# Fitting a nanobody to a bacterial CpXC domain

The surface this nanobody covers combines loops, strands and a short helix, with acidic side chains scattered among aromatic and aliphatic ones. It belongs to our target, a bacterial CpXC domain-containing protein. Every structure and binding effect here is computed by a model, and none is measured.

Target sequence: MPKMKCRCGDVLSYGEIPCPIEHLFISDTDFDKFVGKIEAENLYSTMKSFLKCPNCNRLWIFWNGFEEEPTEYIQAQ

Starting nanobody: QVQLVESGGGLVQAGGSLRLACIASGRTSDISIMAWFRQAPGKEREFVAAIRLARDRPYYGESVKGRFTISRDNAKNTVYLQMNRLKPEDTAVYFCAAQRKGVPKSLKPEAYAFWGQGTQVTVSS

Backbone model:
């Protein structure tokens, strides 16, 4: 099952469908290529994923797919 | 209208590796997820691994995490299961399965419309 350890110590499990901690996002320019009614899977194919840690609220963004390490983001002071 | 053909099964010693392949043919553009399930004698069919094809998003069962890797060769409509550090408990018939687009996504076998005939994997001690 896909898992990773957040810097806060929490284990982020993202092997479920639907995944409660996984969020999907898309750039405005990619979204603007769609018109009218679209298949959800076609939209999904253009999106990226991030995990939001439920304990510390860090974001772990998979900019380059699930085979590469995600990038950690935290709220600045 | 989707056919799935497994290959790569066989006999291997504990600690060894095998690579299974599943070749999809027919109306493969209608498939959202390809998955591996396994069934040992006298046991229920168990989810092993899946890949959601749109972004190659992998999913793994608890019993195989860290040992198995699912991957895809887009050019050949082929999904692979690399099985490392095999244990006698991995002995089973391994089935390739596929889920249609347009339905809620699931890792449960009831959600899969297309099934291969299975390939035997036997891990000796």
């Amino acid at each position: 099952m896909p898992k990773m350890k957040c810097r806060c110590g929490d284990v982020l499990s993202y092997g479920e469908i639907p995944c409660p901690i996984e969020h999907l996002f898309i750039s405005d320019t990619d979204f603007d290529k769609f018109v009218g009614k679209i298949e959800a899977e076609n939209l999904y194919s253009t999106m990226k994923s991030f995990l939001k840690c439920p304990n510390c609220n860090r974001l772990w963004i998979f900019w380059n797919g699930f085979e590469e390490e995600p990038t950690e983001y935290i709220q600045a002071q | 209208q989707v056919q799935l053909v497994e290959s790569g099964g066989g006999l291997v010693q504990a600690g060894g590796s095998l690579r299974l392949a599943c070749i999809a043919s027919g109306r493969t553009s209608d498939i959202s997820i390809m998955a591996w399930f396994r069934q040992a004698p006298g046991k229920e069919r168990e989810f092993v691994a899946a890949i959601r094809l749109a972004r190659d998003r992998p999913y793994y069962g608890e019993s195989v995490k860290g040992r198995f890797t699912i991957s895809r060769d887009n050019a050949k409509n082929t999904v692979y299961l690399q099985m490392n550090r095999l244990k006698p408990e991995d002995t089973a018939v391994y089935f390739c399965a596929a889920q249609r687009k347009g339905v809620p996504k699931s890792l449960k076998p009831e959600a899969y419309a297309f099934w291969g005939q299975g390939t035997q994997v036997t891990v000796s001690s």

Numbering runs sequentially along each chain, without an antibody scheme. The binder initially makes contact mostly through its CDR2 loop, with help from CDR3. Each mutant is made from, and compared with, the best design so far, called the parent sequence.

## 1. P58L and K101R

If we introduce P58L and K101R, does binding go down? No, it is predicted to go up, and this mutant becomes the parent sequence.

In CDR3, Lys101 only grazes target Glu41. Arg101 packs against it, forms a salt bridge with target Glu39 and hydrogen-bonds to target Asn42, as suits a broad, positively charged guanidinium group. In CDR2, Pro58 rests on target Phe66, whereas Leu58 just brushes target Pro2. Arginine looks the likelier contributor, but neither substitution is tested alone.

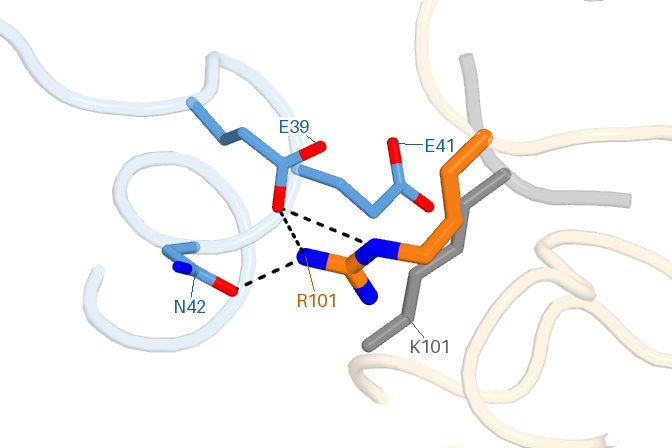
K101R beside target Glu39, Glu41 and Asn42, with the old side chain gray, the new one orange and target residues blue. In every panel, a dashed line is a polar contact in that particular model; only those that persist from model to model count as bonds in the text.

## 2. A54Y

How would you describe the impact of A54Y? Negative, most likely.

Ala54 in CDR2 sits against target Glu41, Tyr44 and Ser45. Tyrosine loses the Tyr44 contact. Although the binder's Gly102 gains a backbone hydrogen bond to target Glu41, Arg52 loses its salt bridge and Arg101 its hydrogen bond. The bulky ring probably unsettles its neighbors.

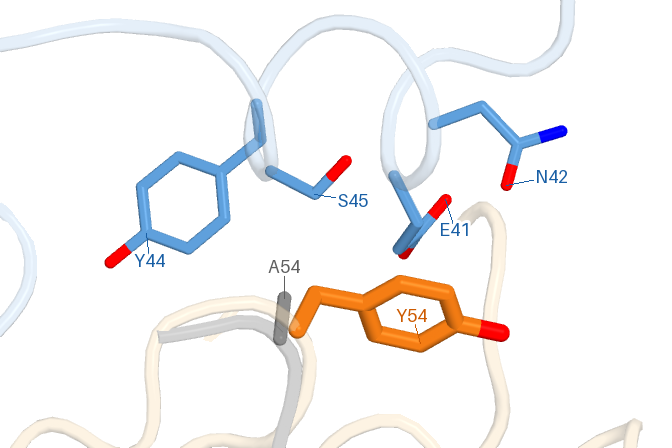
A54Y with target Glu41, Asn42, Tyr44 and Ser45.

## 3. L58F

Can you tell whether L58F damages the interface? Yes, binding likely suffers.

Leucine's faint contact with target Pro2 gives way to phenylalanine lying against target Glu67. A carboxylate may be a poor partner for a hydrophobic ring, though the contacts don't settle the cause.

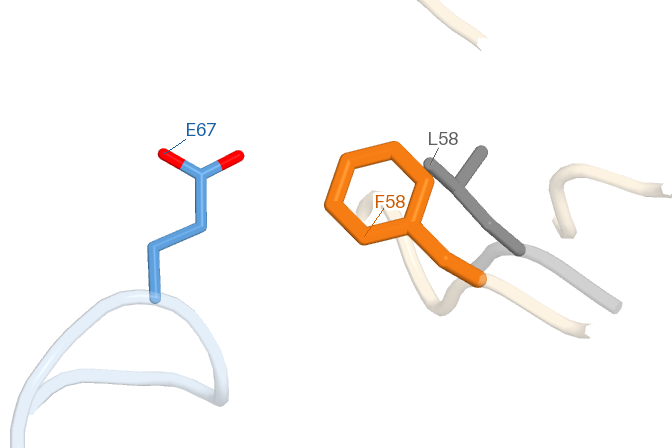
L58F with target Glu67.

## 4. A54Y and K105R

Do A54Y and K105R together strengthen binding? No, predicted binding gets much weaker.

The model cannot place this mutant reliably, so its new contacts are unknown. Ala54 lies against the target's helix, and Lys105 in CDR3 skims target Ile17. A54Y alone costs less, suggesting that arginine at 105 adds to the harm in this pairing.

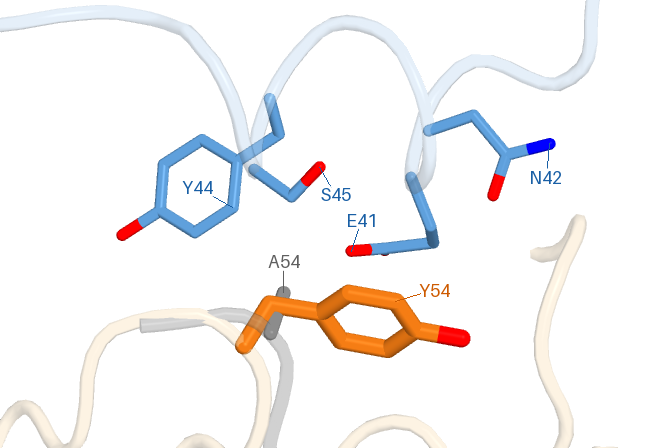
A54Y near target Glu41, Tyr44 and Ser45.

## 5. R55K

Is R55K a good or bad idea for binding? Neither, really: predicted binding holds steady, and the parent sequence stays.

Both CDR2 side chains pack against target Tyr44 and Ser45. Arginine hydrogen-bonds to target Ser49, and lysine to the backbone of target Met47 instead. Either long, positive hydrogen-bond donor seems to serve.

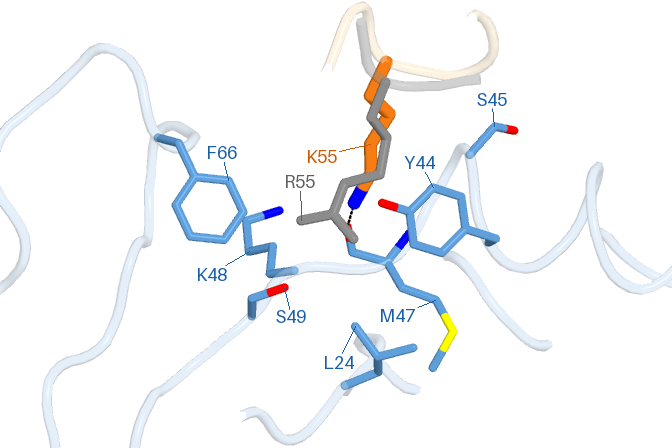
R55K with target Tyr44, Ser45, Met47 and Ser49.

## 6. R57S and S106E

If we introduce R57S and S106E, does binding go down? Yes, it is predicted to drop sharply, with no dependable pose.

Arg57 in CDR2 forms a salt bridge with target Glu22, hydrogen-bonds to the backbone of target Tyr14 and leans on target Phe66. Serine is uncharged and probably too short to substitute. Ser106 in CDR3 has no consistent contact, but glutamate there may share the blame.

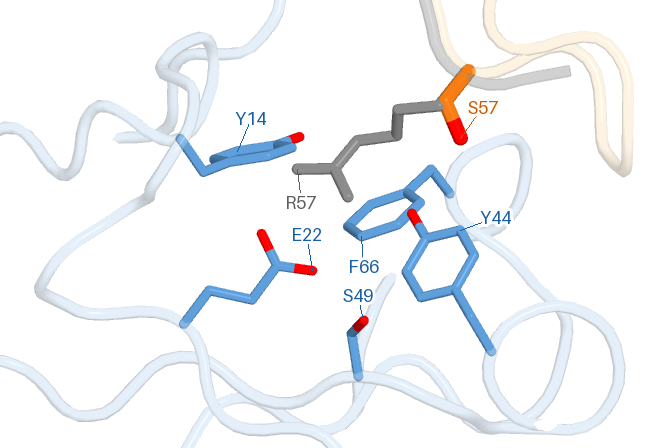
R57S overlaid on the parent's pose, with target Tyr14, Glu22 and Phe66.

## 7. Y59R and K105F

What impact would you expect from Y59R with K105F? Strongly negative, most likely.

No convincing complex emerges. Tyr59 in CDR2 lies on target Gly15 and Ile17, a patch that plausibly suits a ring better than a charge. Lys105 also grazes that isoleucine, and we cannot separate the two effects.

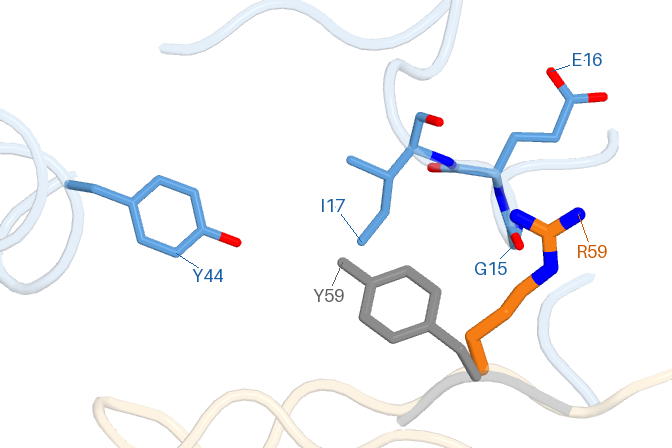
Y59R overlaid on the parent's pose, with target Gly15, Glu16 and Ile17.

## 8. R57Y

Would you say R57Y damages the interface? Yes, binding likely suffers badly, and the pose becomes uncertain.

Here position 57 changes alone. Tyrosine could in principle pack against target Phe66, but it cannot form arginine's salt bridge with target Glu22. Arginine's charge and reach therefore seem important.

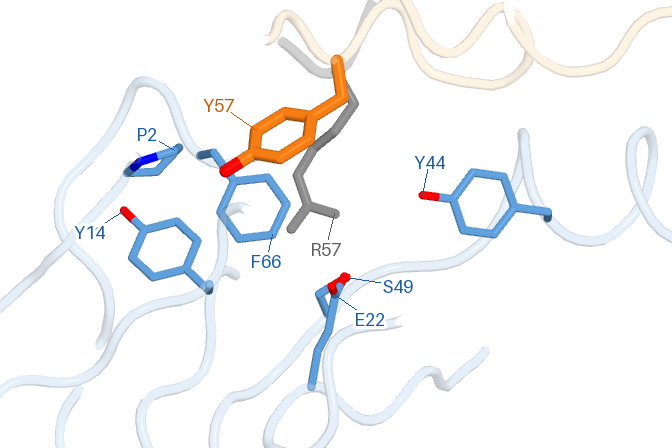
R57Y with target Tyr14, Glu22 and Phe66.

## 9. A54M and Y59R

Do A54M and Y59R strengthen binding? No, it is predicted to be far weaker.

Without a trustworthy pose, we can only reason from the parent sequence. Methionine may crowd the helix where Ala54 fits, while arginine removes the ring covering target Gly15 and Ile17. Either could be responsible.

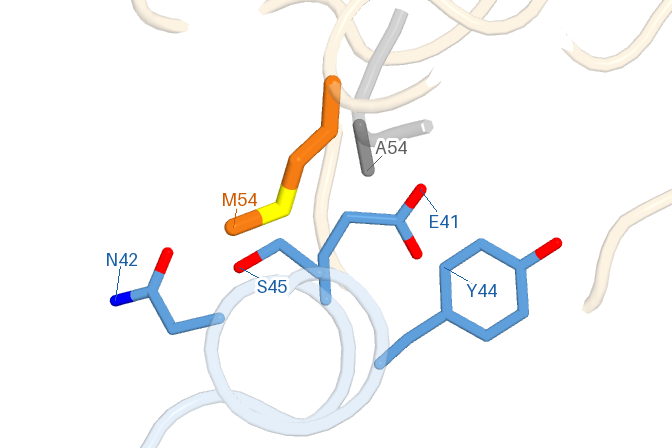
A54M overlaid on the parent's pose, with target Glu41, Tyr44 and Ser45.

## 10. S32K and I33P

Are S32K and I33P a good or bad idea? Bad, by the prediction: binding falls steeply and no clear pose remains.

These CDR1 residues only brush the target, Ser32 at Glu41 and Ile33 at Ile17. Lysine near a glutamate sounds attractive, but it may not fit, or proline may distort the loop. Such light contacts don't explain the loss.

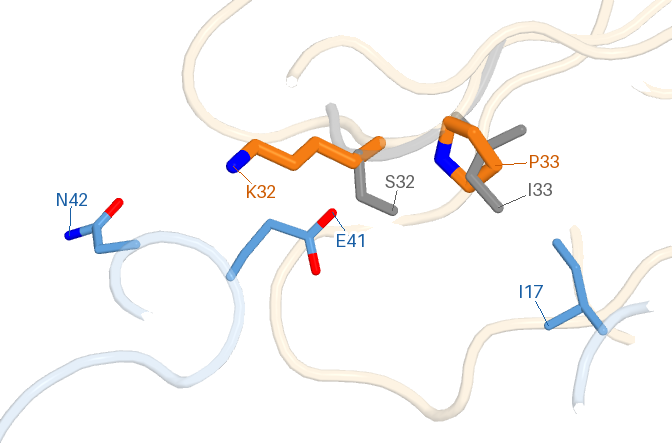
S32K and I33P overlaid on the parent's pose, with target Ile17, Glu41 and Asn42.

## 11. I33E and R57Q

If we make I33E and R57Q, does binding go down? Yes, computed binding plunges, and the binder's placement is unresolved.

Glutamine can donate hydrogen bonds but lacks Arg57's charge for target Glu22. Meanwhile, glutamate replaces a hydrophobic residue near target Ile17. Both are plausible liabilities.

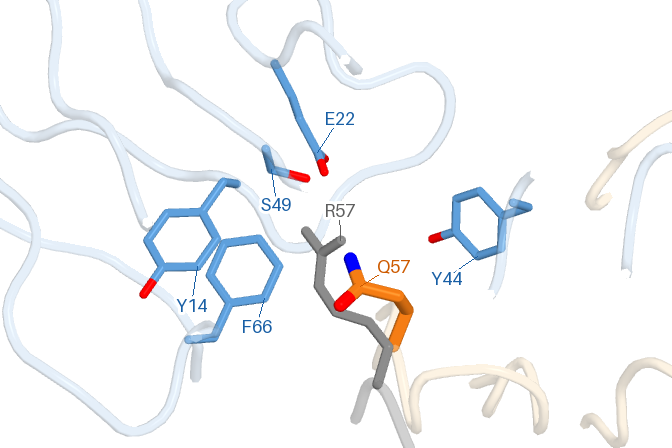
R57Q with target Tyr14, Glu22 and Phe66.

## 12. R52Y and R55K

How would you describe the effect of R52Y with R55K? Very negative, most likely, with no credible pose.

Arg52 in CDR2 forms a salt bridge with target Glu41 and rests on target Tyr44. Since R55K alone changes little, suspicion falls on the uncharged, bulky tyrosine, or on the combination.

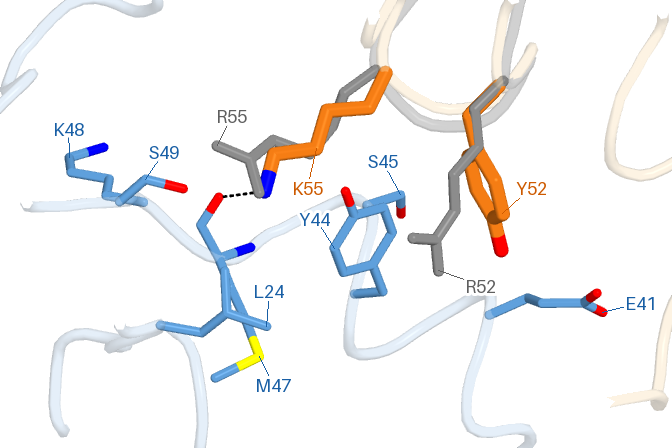
R52Y and R55K with target Glu41, Tyr44, Ser45 and Ser49.

## 13. R52I

Can you tell whether R52I harms the interface? Yes, binding likely suffers.

The binder keeps a pose, but isoleucine makes only glancing contact with target Ile17 and Tyr44. The salt bridge to target Glu41 is gone, and a short hydrophobic side chain apparently cannot make up for it.

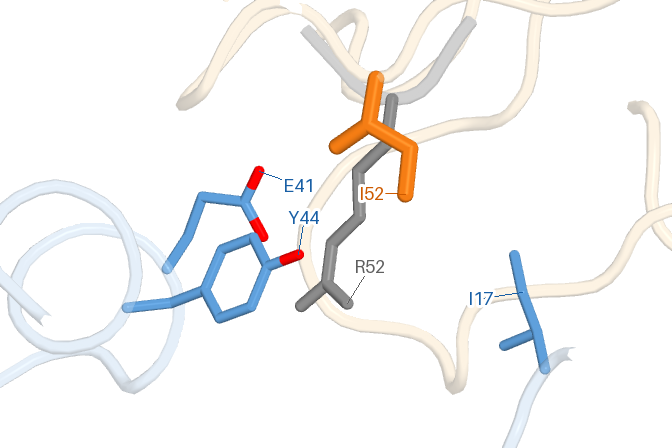
R52I with target Ile17, Glu41 and Tyr44.

## 14. R55W and R57F

Do R55W and R57F strengthen binding? No, modelled binding is much weaker, and no arrangement is reliable.

Rings might seem to suit target Tyr44 and Phe66. Yet these arginines also supply polar bonds, Arg55 to target Ser49 and Arg57 to target Glu22 and Tyr14. Given R57Y, the change at 57 might suffice to explain the loss.

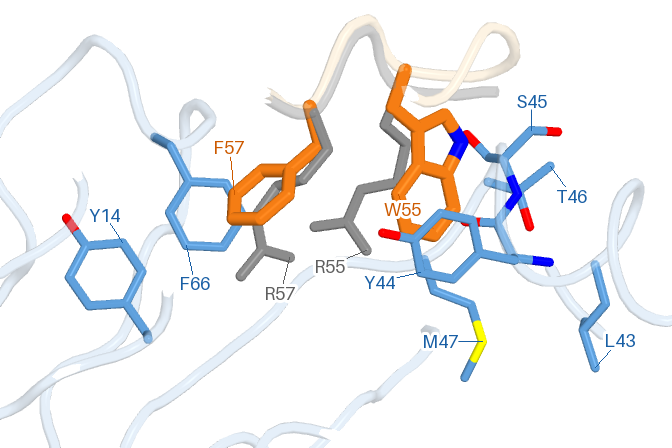
R55W and R57F overlaid on the parent's pose, with target Tyr14, Tyr44 and Phe66.

## 15. R52M and Y59M

Good idea or bad, R52M with Y59M? Bad: expected affinity drops a long way, leaving the pose in doubt.

Methionine offers neither Arg52's charge for target Glu41 nor Tyr59's flat face for target Gly15 and Ile17. Both losses may contribute.

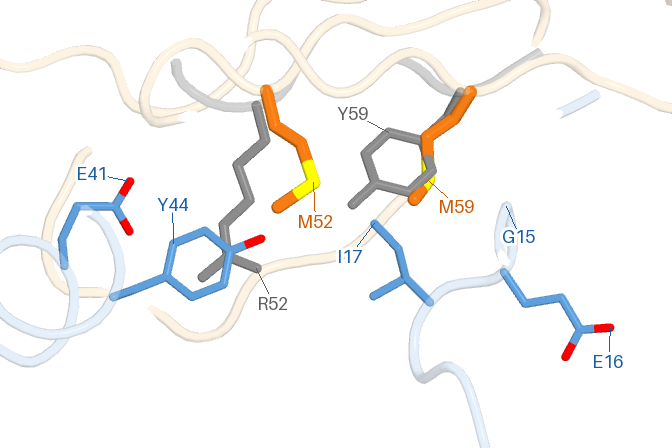
R52M and Y59M with target Gly15, Ile17, Glu41 and Tyr44.

## 16. L107I

If we introduce L107I, does binding go down? No, it is predicted to rise greatly, and this mutant becomes the parent sequence.

Both isomers pack against target Ile17 from CDR3. Elsewhere, the binder's Ser32 gains packing with target Glu41, Arg55 with target Phe66 and Arg57 with target Tyr14, while Ala54 loses it with target Glu41. Isoleucine branches closer to the backbone and may seat the binder better, though the local contact doesn't explain so large a gain.

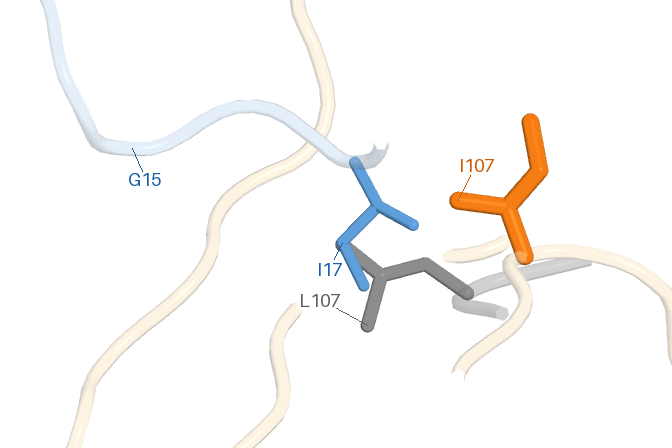
L107I with target Gly15 and Ile17.

## 17. R55E and L58F

What impact would you expect from R55E with L58F? Severely negative, most likely, with no settled pose.

Arg55 now hydrogen-bonds to target Ser49 and the backbone of target Met47. Glutamate reverses the charge and cannot donate such bonds. Leu58 only skims target Pro2, Tyr14 and Gly15, but L58F was unfavorable in the earlier parent, so both may matter.

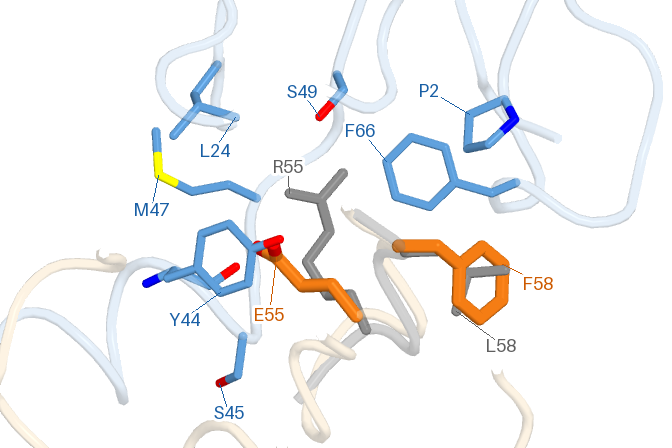
R55E and L58F overlaid on the parent's pose, with target Pro2, Met47 and Ser49.

## 18. S106V

Would you say S106V damages the interface? Yes, binding likely suffers heavily, and the model finds no firm placement.

Ser106 just grazes target Ile17, so its contacts don't explain this. Perhaps a small polar residue helps shape CDR3, which would also fit the result for the mutant carrying S106E.

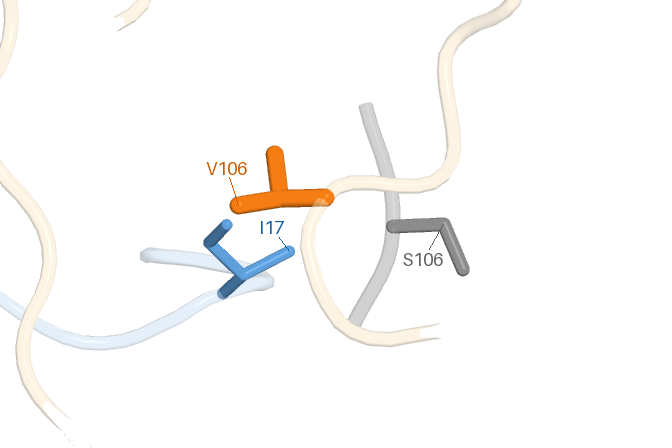
S106V overlaid on the parent's pose, with target Ile17.

## What this target wants

The best design carries P58L, K101R and L107I. It is predicted to bind far better than the starting nanobody, with a confidently modelled interface.

Final sequence: QVQLVESGGGLVQAGGSLRLACIASGRTSDISIMAWFRQAPGKEREFVAAIRLARDRLYYGESVKGRFTISRDNAKNTVYLQMNRLKPEDTAVYFCAAQRRGVPKSIKPEAYAFWGQGTQVTVSS

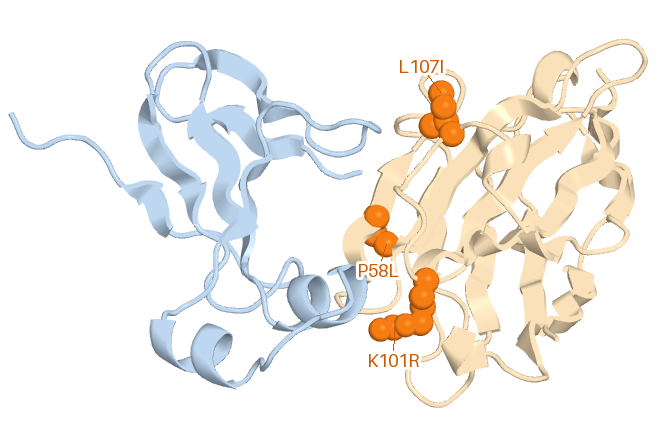
The final complex, with the target pale blue, the binder pale orange and side chains that differ from the start as orange spheres.

The predictions favor long, positive side chains facing the target's glutamates. Single substitutions support Arg57 for target Glu22 and Arg52 for target Glu41. Arg101 reaches target Glu39, although its benefit is never separated from that of Leu58. Position 55 accepts arginine or lysine as a donor near target Met47 and Ser49.

Against target Ile17, the predictions favor isoleucine over leucine at binder position 107. Tyr59 and Lys105 also pack there and seem worth keeping, though each is changed only alongside another substitution. Small residues fare best at 54 and 106, namely alanine and serine.

The modelled results argue against trading the CDR2 arginines for uncharged or acidic residues, adding bulk at 54, or putting phenylalanine at 58. They also caution against treating lightly touching positions such as 106 as free to vary.